Biochemist: A tyrosine sits at the centre of this site, on a helix of the trafficking protein particle complex subunit 2-like protein from Mucoromycota. Facing it is a 68-residue minibinder.

The target is: MANINISCIAIIGKQNNPLYIKNFSPSHPDLKYHYIAHTSCDVMEERASMKAQDMYLGVLFSMEDLSVYGYMTNTKIKFITVLTVPDVIIKDLDMKNIFRRIHSAYVNHASNPFYEIDSQKMIKSKKFEQEIDAIGRGRAHEGGNRNSQIAPAP

The starting binder is: NNSSWEEEFKKLSKGGFFERVSRDYKDPRVARATIKFLESLLRISTEEEVLRAAESYKRDIEEVLRRQ

Here is the predicted structure of the unmutated complex.
């Protein structure tokens, strides 16, 4: 966790519509991450067709400085995390824990009875945004640590 | 970099571009162009570079689809 620098967290809906995209790298344009997220959807769909029931898709792309990781729910909601990668290997468990936190934040938002689903609109809940921000900046898990909040599916 | 990226993205999305790419992604030429674009994006730091790469990607895809 201390060596994981998250550059972007993106959540893409079942119709490949953007639900939320947060850029944690202020020196890089938002448009970059919008394109990364949307074009990663095809790679994720192809990789998911090769794996039954495994939501974590692993690294989709890796370049010298950046890596893109994917995770897709059984309901076809897509989570994408872009990391600035130092010269150390990122462990699968660390990435799975990051995605499970993102998934939990999404589920908590989607279960809010006051959320009037315009299901193709971006998420605008302050509580959700604060949780994503905490995940991307490595803050909320200071107290836990490895409290493994397992995603509810399969 | 405020409103211009939204307008450029809307232009690309409005034409159904991503839907067409997804439909034909099994074509190795479509997949290769998409991977090349993603790799370029990982090295890019400015909006101007993103827009140029996106235009090049769009042309690559249009060429593949025209040769069907």
């Amino acid at each position: 966790m201390a060596n994981i620098n998250i550059s972007c967290i993106a959540i893409i809906g079942k119709q490949n519509n953007p639900l939320y995209i947060k850029n944690f790298s202020p020196s890089h344009p938002d448009l970059k991450y919008h394109y990364i997220a949307h074009t990663s959807c095809d790679v994720m769909e192809e990789r998911a067709s090769m794996k039954a029931q495994d939501m974590y898709l692993g690294v989709l792309f890796s370049m010298e400085d950046l890596s893109v990781y994917g995770y897709m729910t059984n309901t076809k909601i897509k989570f994408i995390t872009v990391l600035t990668v130092p010269d150390v290997i990122i462990k699968d468990l660390d990435m799975k824990n990051i995605f499970r936190r993102i998934h939990s934040a999404y589920v908590n938002h989607a279960s809010n009875p006051f959320y009037e689903i315009d299901s193709q609109k971006m998420i605008k809940s302050k509580k959700f945004e604060q949780e994503i921000d905490a995940i991307g900046r490595g803050r909320a898990h200071e107290g836990g640590n490895r409290n493994s909040q397992i995603a509810p599916a399969p | 970099n405020n409103s211009s990226w939204e307008e450029e993205f809307k232009k690309l999305s409005k034409g159904g571009f991503f839907e067409r790419v997804s439909r034909d992604y099994k074509d190795p030429r479509v997949a290769r162009a998409t991977i090349k674009f993603l790799e370029s994006l990982l090295r890019i730091s400015t909006e101007e570079e993103v827009l140029r790469a996106a235009e090049s990607y769009k042309r690559d895809i249009e060429e593949v689809l025209r040769r069907q």

How do they meet?

Structural biologist: That tyrosine, Tyr35, is surrounded by the binder's Phe9, Leu12, Phe18, Phe37, Leu41, Val50 and Ala54, drawn from all four helices. Binder helix 3 also covers a hydrophobic target patch of Ile36, Phe61, Met63, Leu66 and Val68. All structures and outcomes here are computed rather than measured, so real binding may differ.

Biochemist: What do the binder substitutions Val21Leu and Leu41Phe do?

Structural biologist: The design is predicted to bind worse. Leu41, in helix 3, lies against target Tyr35 and Ile36 and makes a backbone hydrogen bond to Lys32. The phenylalanine meets target Leu31 instead, as the binder docks differently, while Leu21 in helix 2 reaches target Tyr35 and Met63. The added bulk may not fit the original arrangement.

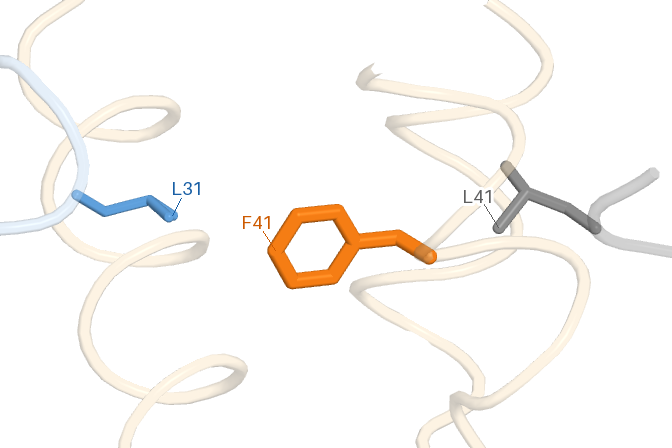
Leu41Phe beside target Leu31, with the old binder superposed, the old side chain gray, the new one orange and the target blue. Only one of the repeated predictions is pictured each time, with dashes for its possible hydrogen bonds; the description keeps to bonds found in a majority of the models.

Biochemist: And Lys10Glu with Ser45Asp?

Structural biologist: This pair ranks better and becomes the working design. Ser45, in a binder loop, only grazes target Ser27, His28 and Pro29, whereas aspartate hydrogen bonds to His28. Position 10 in helix 1 has no stable target contact either way, so the new bond is the likelier cause, though the substitutions are not separated.

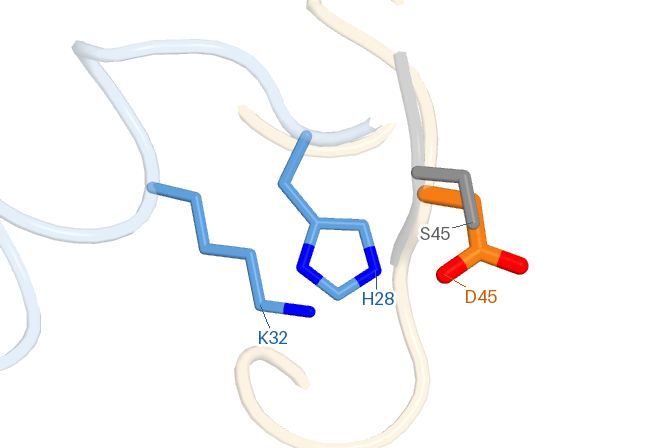
Ser45Asp with target His28 and Lys32.

Biochemist: What about Phe9Tyr and Asp45Glu?

Structural biologist: The predicted effect is negative. Phe9, in helix 1, nestles among target Leu31, His34, Tyr35 and His38. Tyrosine shifts toward target Asn17 and Pro18, hydrogen bonding to His38 and the Asn16 backbone. The longer Glu45 touches target His28 without the hydrogen bond, and binder Leu41 loses its backbone bond. The new polar contacts apparently fail to repay those losses.

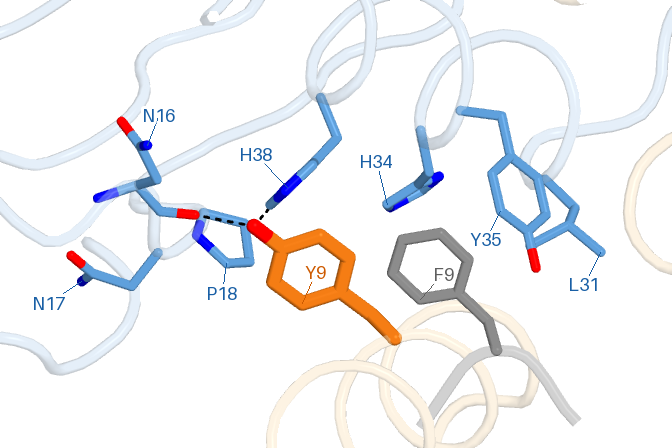
Phe9Tyr with target Asn16, Leu31, His34, Tyr35 and His38.

Biochemist: How do Trp5Gln and Val50Trp fare?

Structural biologist: They are strongly disfavored by the calculation. Trp5 in helix 1 covers target Asp30, Leu31 and His34, and Val50 in helix 4 fits against Leu31, Lys32 and Tyr35. Neither replacement keeps a stable contact, and the binder sits differently. Losing a broad ring or crowding a snug position could each be responsible.

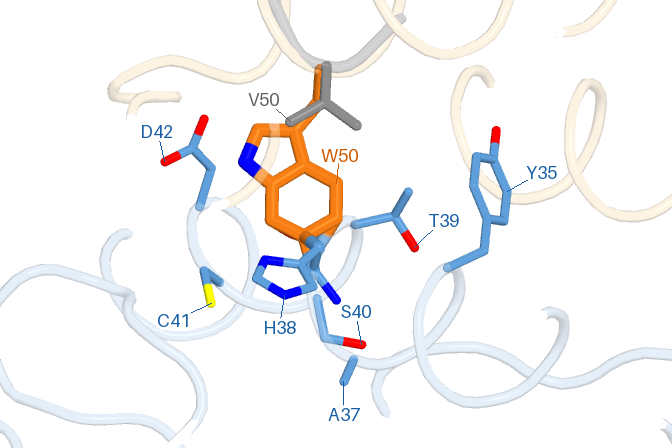
Val50Trp near target Tyr35, His38 and Thr39, with the old binder superposed.

Biochemist: What happens with Phe9Leu and Leu42Ile?

Structural biologist: Binding is predicted to be much weaker, and the binder cannot be placed reliably. Leu42 in helix 3 normally rests on target Met63, Leu66 and Val68. Isoleucine branches closer to the backbone and may fit that patch poorly, but the ring at binder position 9 disappears too, so the cause is uncertain.

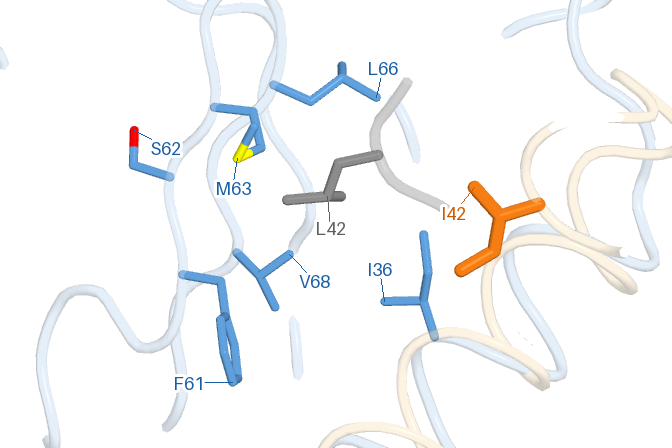
Leu42Ile overlaid on the earlier complex, near target Met63, Leu66 and Val68.

Biochemist: And Leu42Asn with Glu47Asp?

Structural biologist: That design ranks far worse. Asn42 leaves target Leu66 and Val68 to hydrogen bond with Asp65, while the shorter Asp47 in helix 4 scarcely reaches target Pro29. Binder Arg43 gains a salt bridge to target Glu64, but binder Tyr25, Ile35 and Glu39 lose their packing on Glu46, Phe61 and Met63, respectively. A polar amide seems a poor cover for a hydrophobic patch.

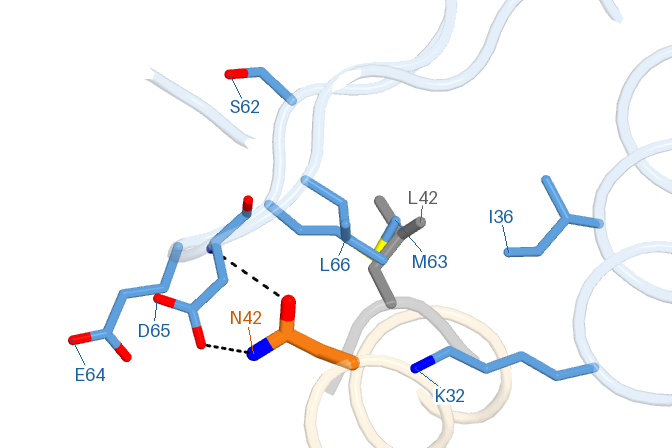
Leu42Asn with target Lys32, Met63 and Asp65.

Biochemist: What do Glu8Lys and Leu12Phe give?

Structural biologist: The design is predicted to bind more tightly, and both helix 1 substitutions join the working design. Phe12 lies against target Tyr35 as leucine does, plausibly offering it a broader, aromatic surface. Lys8 brushes the same tyrosine, where glutamate has no lasting contact, and binder Trp5 gains a hydrogen bond to target Asp30. The credit belongs to the pair.

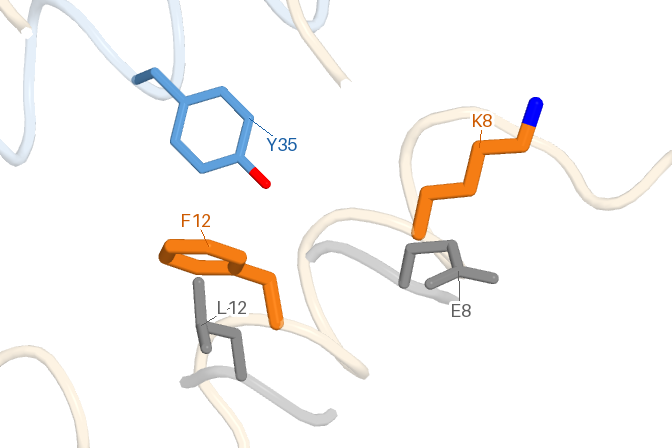
Leu12Phe and Glu8Lys with target Tyr35.

Biochemist: How about Asp45Ala and Ile61Phe?

Structural biologist: The predicted effect is strongly negative. In the working design, Asp45 hydrogen bonds to target His28 and now also forms a salt bridge with Lys32. Alanine can do neither, and the binder adopts another orientation. Binder position 61 has no stable target contact before or after, though a larger residue there could disturb the binder's own fold.

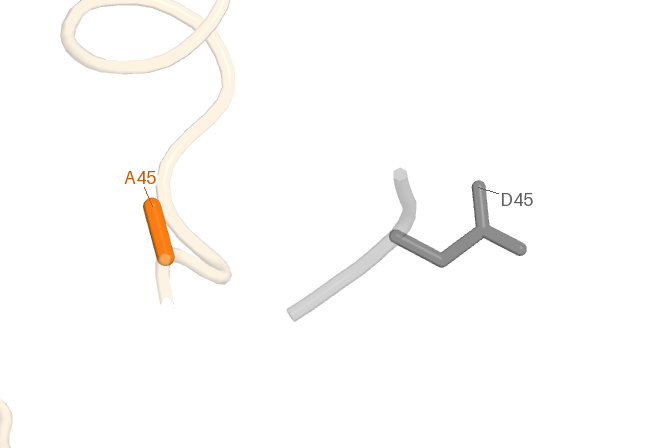
Asp45Ala with the old binder superposed and no target residue close enough to draw.

Biochemist: And Glu39Ile with Asp45Tyr?

Structural biologist: This design is predicted to bind far worse, with no dependable docking. Tyrosine lacks the charge that pairs Asp45 with target Lys32, which may be the problem. Isoleucine, however, also replaces a helix 3 glutamate that leans on target Met63.

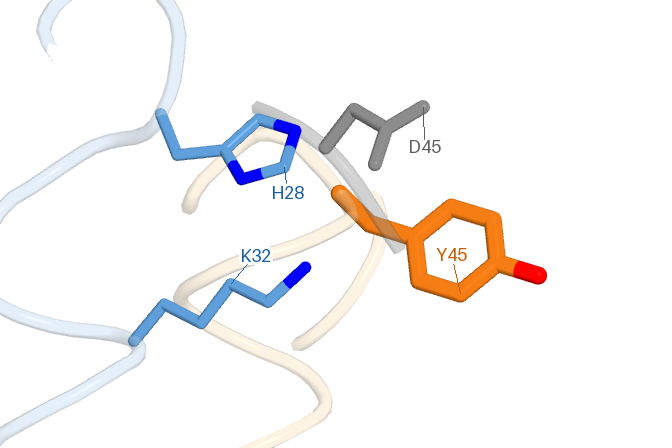
Asp45Tyr overlaid on the earlier complex, near target His28 and Lys32.

Biochemist: What comes of Phe9Leu with Val50Ile?

Structural biologist: It ranks about the same, so the working design stays. Leu9 keeps target Leu31, His34 and Tyr35 but misses His38. Ile50 retains the valine's contacts and adds target Pro29, which binder Glu47 gives up. Leucine is therefore tolerated at position 9 here. That casts suspicion on Leu42Ile in the earlier pairing, although the surrounding binder differs.

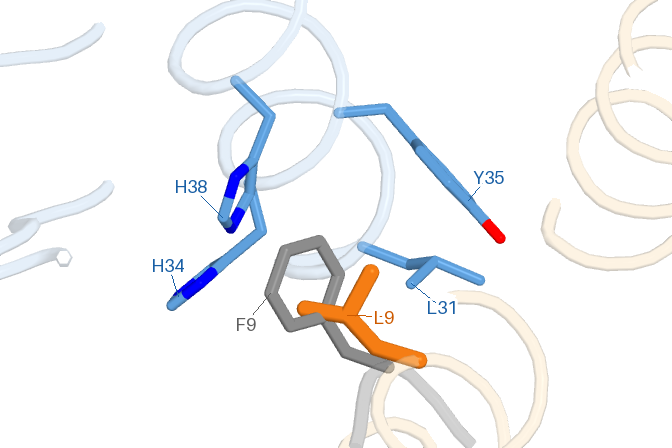
Phe9Leu with target Leu31, His34, Tyr35 and His38.

Biochemist: And Phe9Met with Thr46Asp?

Structural biologist: The calculation strongly disfavors them and finds no convincing placement. Flexible methionine may fill the space beside target His34 and Tyr35 less well than phenylalanine or leucine. The binder's loop residue Thr46 only skims target Pro29, so its contacts explain little.

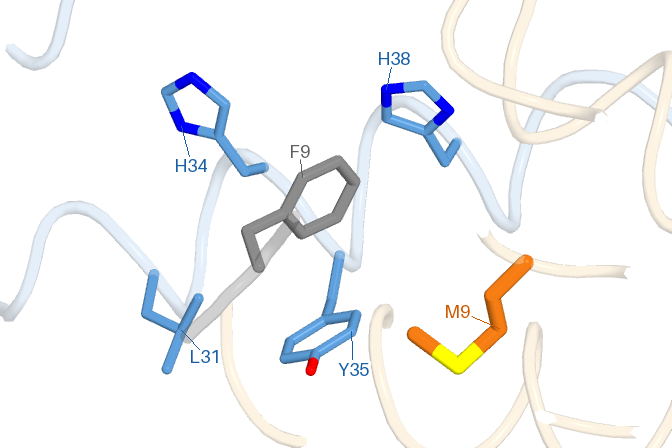
Phe9Met overlaid on the earlier complex, near target Leu31, His34, Tyr35 and His38.

Biochemist: What about Phe9Tyr with Glu47Asp?

Structural biologist: They rank far worse, leaving the binding geometry uncertain. Each has already appeared in a disfavored pair. A hydroxyl may be unwelcome where Phe9 meets the target helix, and a shorter acid may lose its hold on target Pro29, but neither effect is isolated.

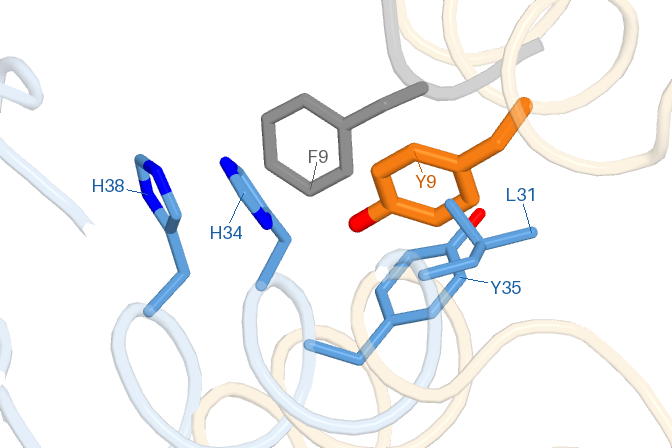
Phe9Tyr overlaid on the earlier complex, near target Leu31, His34, Tyr35 and His38.

Biochemist: How do Arg43Glu and Val50Glu compare?

Structural biologist: The design is predicted to bind much more weakly, and no trustworthy complex emerges. Glu50 would put a charge against target Leu31 and Tyr35, where shedding its water is probably costly despite nearby Lys32. Arg43Glu also reverses a helix 3 charge beside target Met63, whose neighbours Glu64 and Asp65 are acidic.

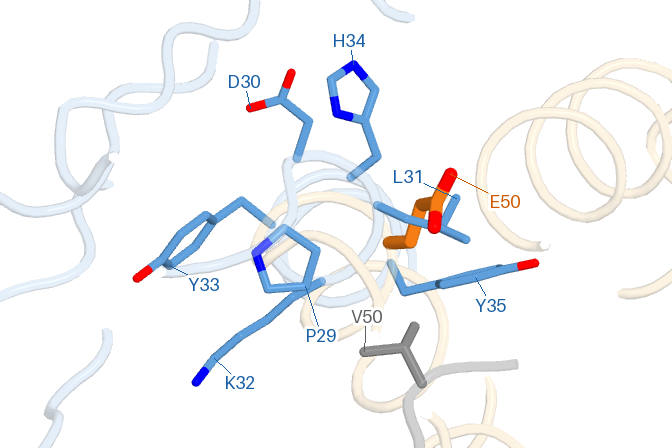
Val50Glu overlaid on the earlier complex, near target Leu31, Lys32 and Tyr35.

Biochemist: And Ser22Lys with Leu38Arg?

Structural biologist: That pair ranks far worse. In helix 2, Lys22 trades the serine's hydrogen bond to target Asp42 for a salt bridge with target Glu45. In helix 3, Arg38 pairs with Asp42 and still touches target Thr39 and Phe61, but leaves Ile36. Binder Ile35 also loses Phe61, and Leu42 loses Ile36 and Val68. Salt bridges appear to be poor compensation for this hydrophobic packing.

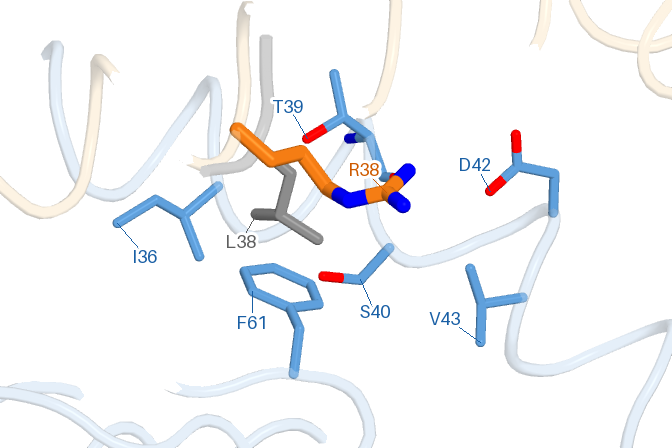
Leu38Arg with target Ile36, Thr39, Asp42 and Phe61.

Biochemist: What do Phe18Asp and Leu41Tyr do?

Structural biologist: Their predicted effect is large and negative, with the binder's position unresolved. Aspartate removes the helix 2 ring that lies against target Tyr35 and His38. Tyrosine puts a bigger, more polar group where Leu41 fits against target Tyr35 and Ile36. Both could spoil the enclosure of the central tyrosine.

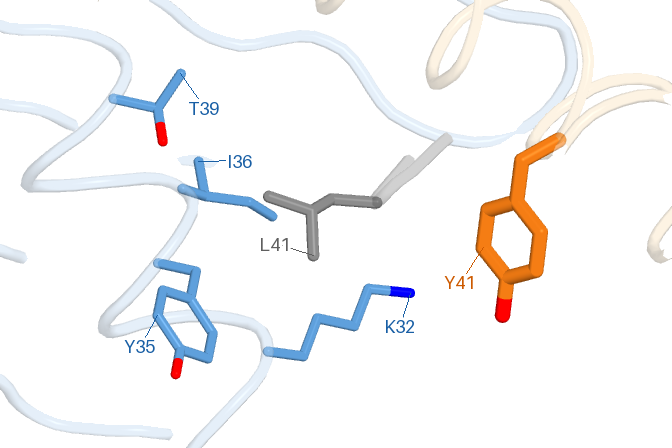
Leu41Tyr overlaid on the earlier complex, near target Lys32, Tyr35, Ile36 and Thr39.

Biochemist: And Leu41Phe with Leu42His?

Structural biologist: They are predicted to bind much worse, and the new contacts cannot be read with confidence. These adjacent leucines share target Ile36 and span the surface from Tyr35 to Leu66 and Val68. Rigid rings may follow that surface badly, and histidine adds polarity as well.

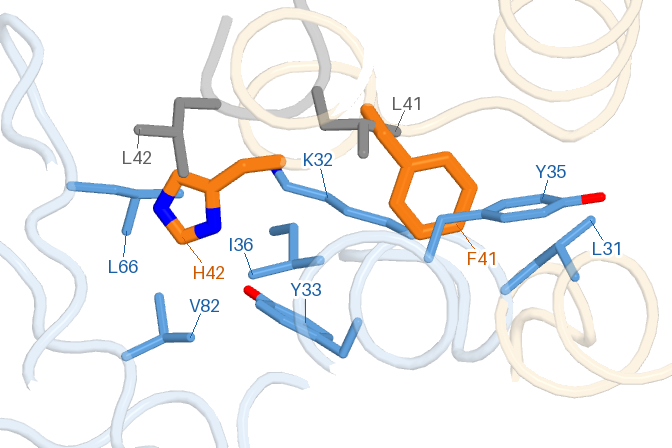
Leu42His and Leu41Phe overlaid on the earlier complex, near target Tyr35, Ile36 and Leu66.

Biochemist: What happens with Trp5Ile and Phe9Met?

Structural biologist: The design is heavily disfavored by the calculation. Neither new side chain holds onto the target, so helix 1 loses its ring contacts with Leu31 and His34 and the tryptophan's hydrogen bond to Asp30. The binder shifts, and its Phe37, Glu39 and Leu42 part from target Thr39, Met63 and Ile36, respectively. This suggests that helix 1 helps position helix 3.

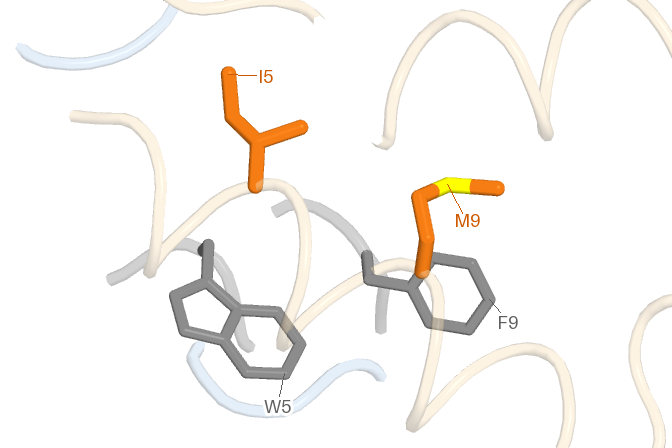
Phe9Met and Trp5Ile with the old binder superposed and no target residue close enough to draw.

Biochemist: How about Phe18Tyr and Leu38Pro?

Structural biologist: They rank far worse and give no well-defined complex. Proline lacks the backbone hydrogen a helix needs, so it probably distorts helix 3 where Leu38 covers target Ile36, Thr39 and Phe61. Any effect of the added hydroxyl near target Tyr35 and His38 cannot be separated from that.

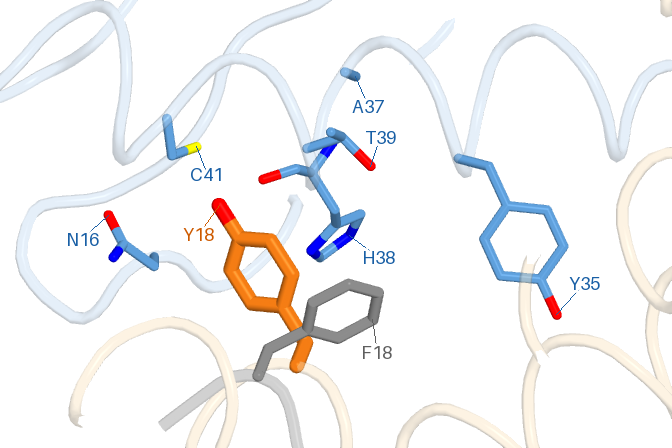
Phe18Tyr overlaid on the earlier complex, near target Asn16, Tyr35 and His38.

Biochemist: And Ser22Gly with Leu41Phe?

Structural biologist: Much weaker binding is predicted, without a reliable orientation. Glycine removes the hydroxyl available to target Asp42 and may loosen helix 2. Every design with an aromatic residue at binder position 41 is disfavored, which suggests limited room beside target Tyr35 and Ile36, though each carries a second substitution.

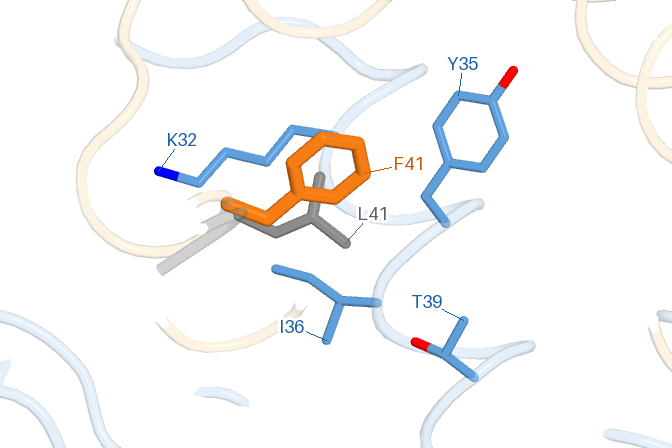
Leu41Phe with target Lys32, Tyr35, Ile36 and Thr39.

Biochemist: Which design is best overall?

Structural biologist: The working design carrying Glu8Lys, Lys10Glu, Leu12Phe and Ser45Asp. It ranks far better than the start, and its interface is predicted with confidence.

Its sequence is: NNSSWEEKFEKFSKGGFFERVSRDYKDPRVARATIKFLESLLRIDTEEEVLRAAESYKRDIEEVLRRQ

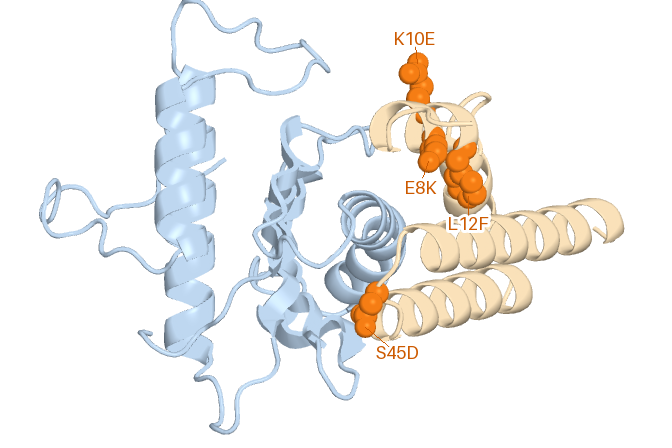
The final complex, with the target pale blue, the binder pale orange and the side chains that differ from the start as orange spheres.

Biochemist: So what does this target want from a binder?

Structural biologist: The predictions favor a close hydrophobic enclosure of target Tyr35, built from binder Phe9, Phe12, Phe18 and Phe37 with the aliphatic Leu41 and Val50. Leucine at 9 with isoleucine at 50 is tolerated. They also favor leucines at binder positions 38 and 42 over the patch around target Ile36, Phe61 and Leu66. At the rim, they favor well-placed polar groups: binder Asp45 for target His28 and Lys32, Trp5 for Asp30, and Ser22 for Asp42.

Because substitutions come in pairs, individual preferences remain inferences. The calculations argue against charged or polar residues in the hydrophobic centre, rings at binder positions 41 and 50, tyrosine or methionine at 9, proline or glycine in the contacting helices, and giving up Trp5 or Asp45. New hydrogen bonds and salt bridges are not favored when they cost the existing packing.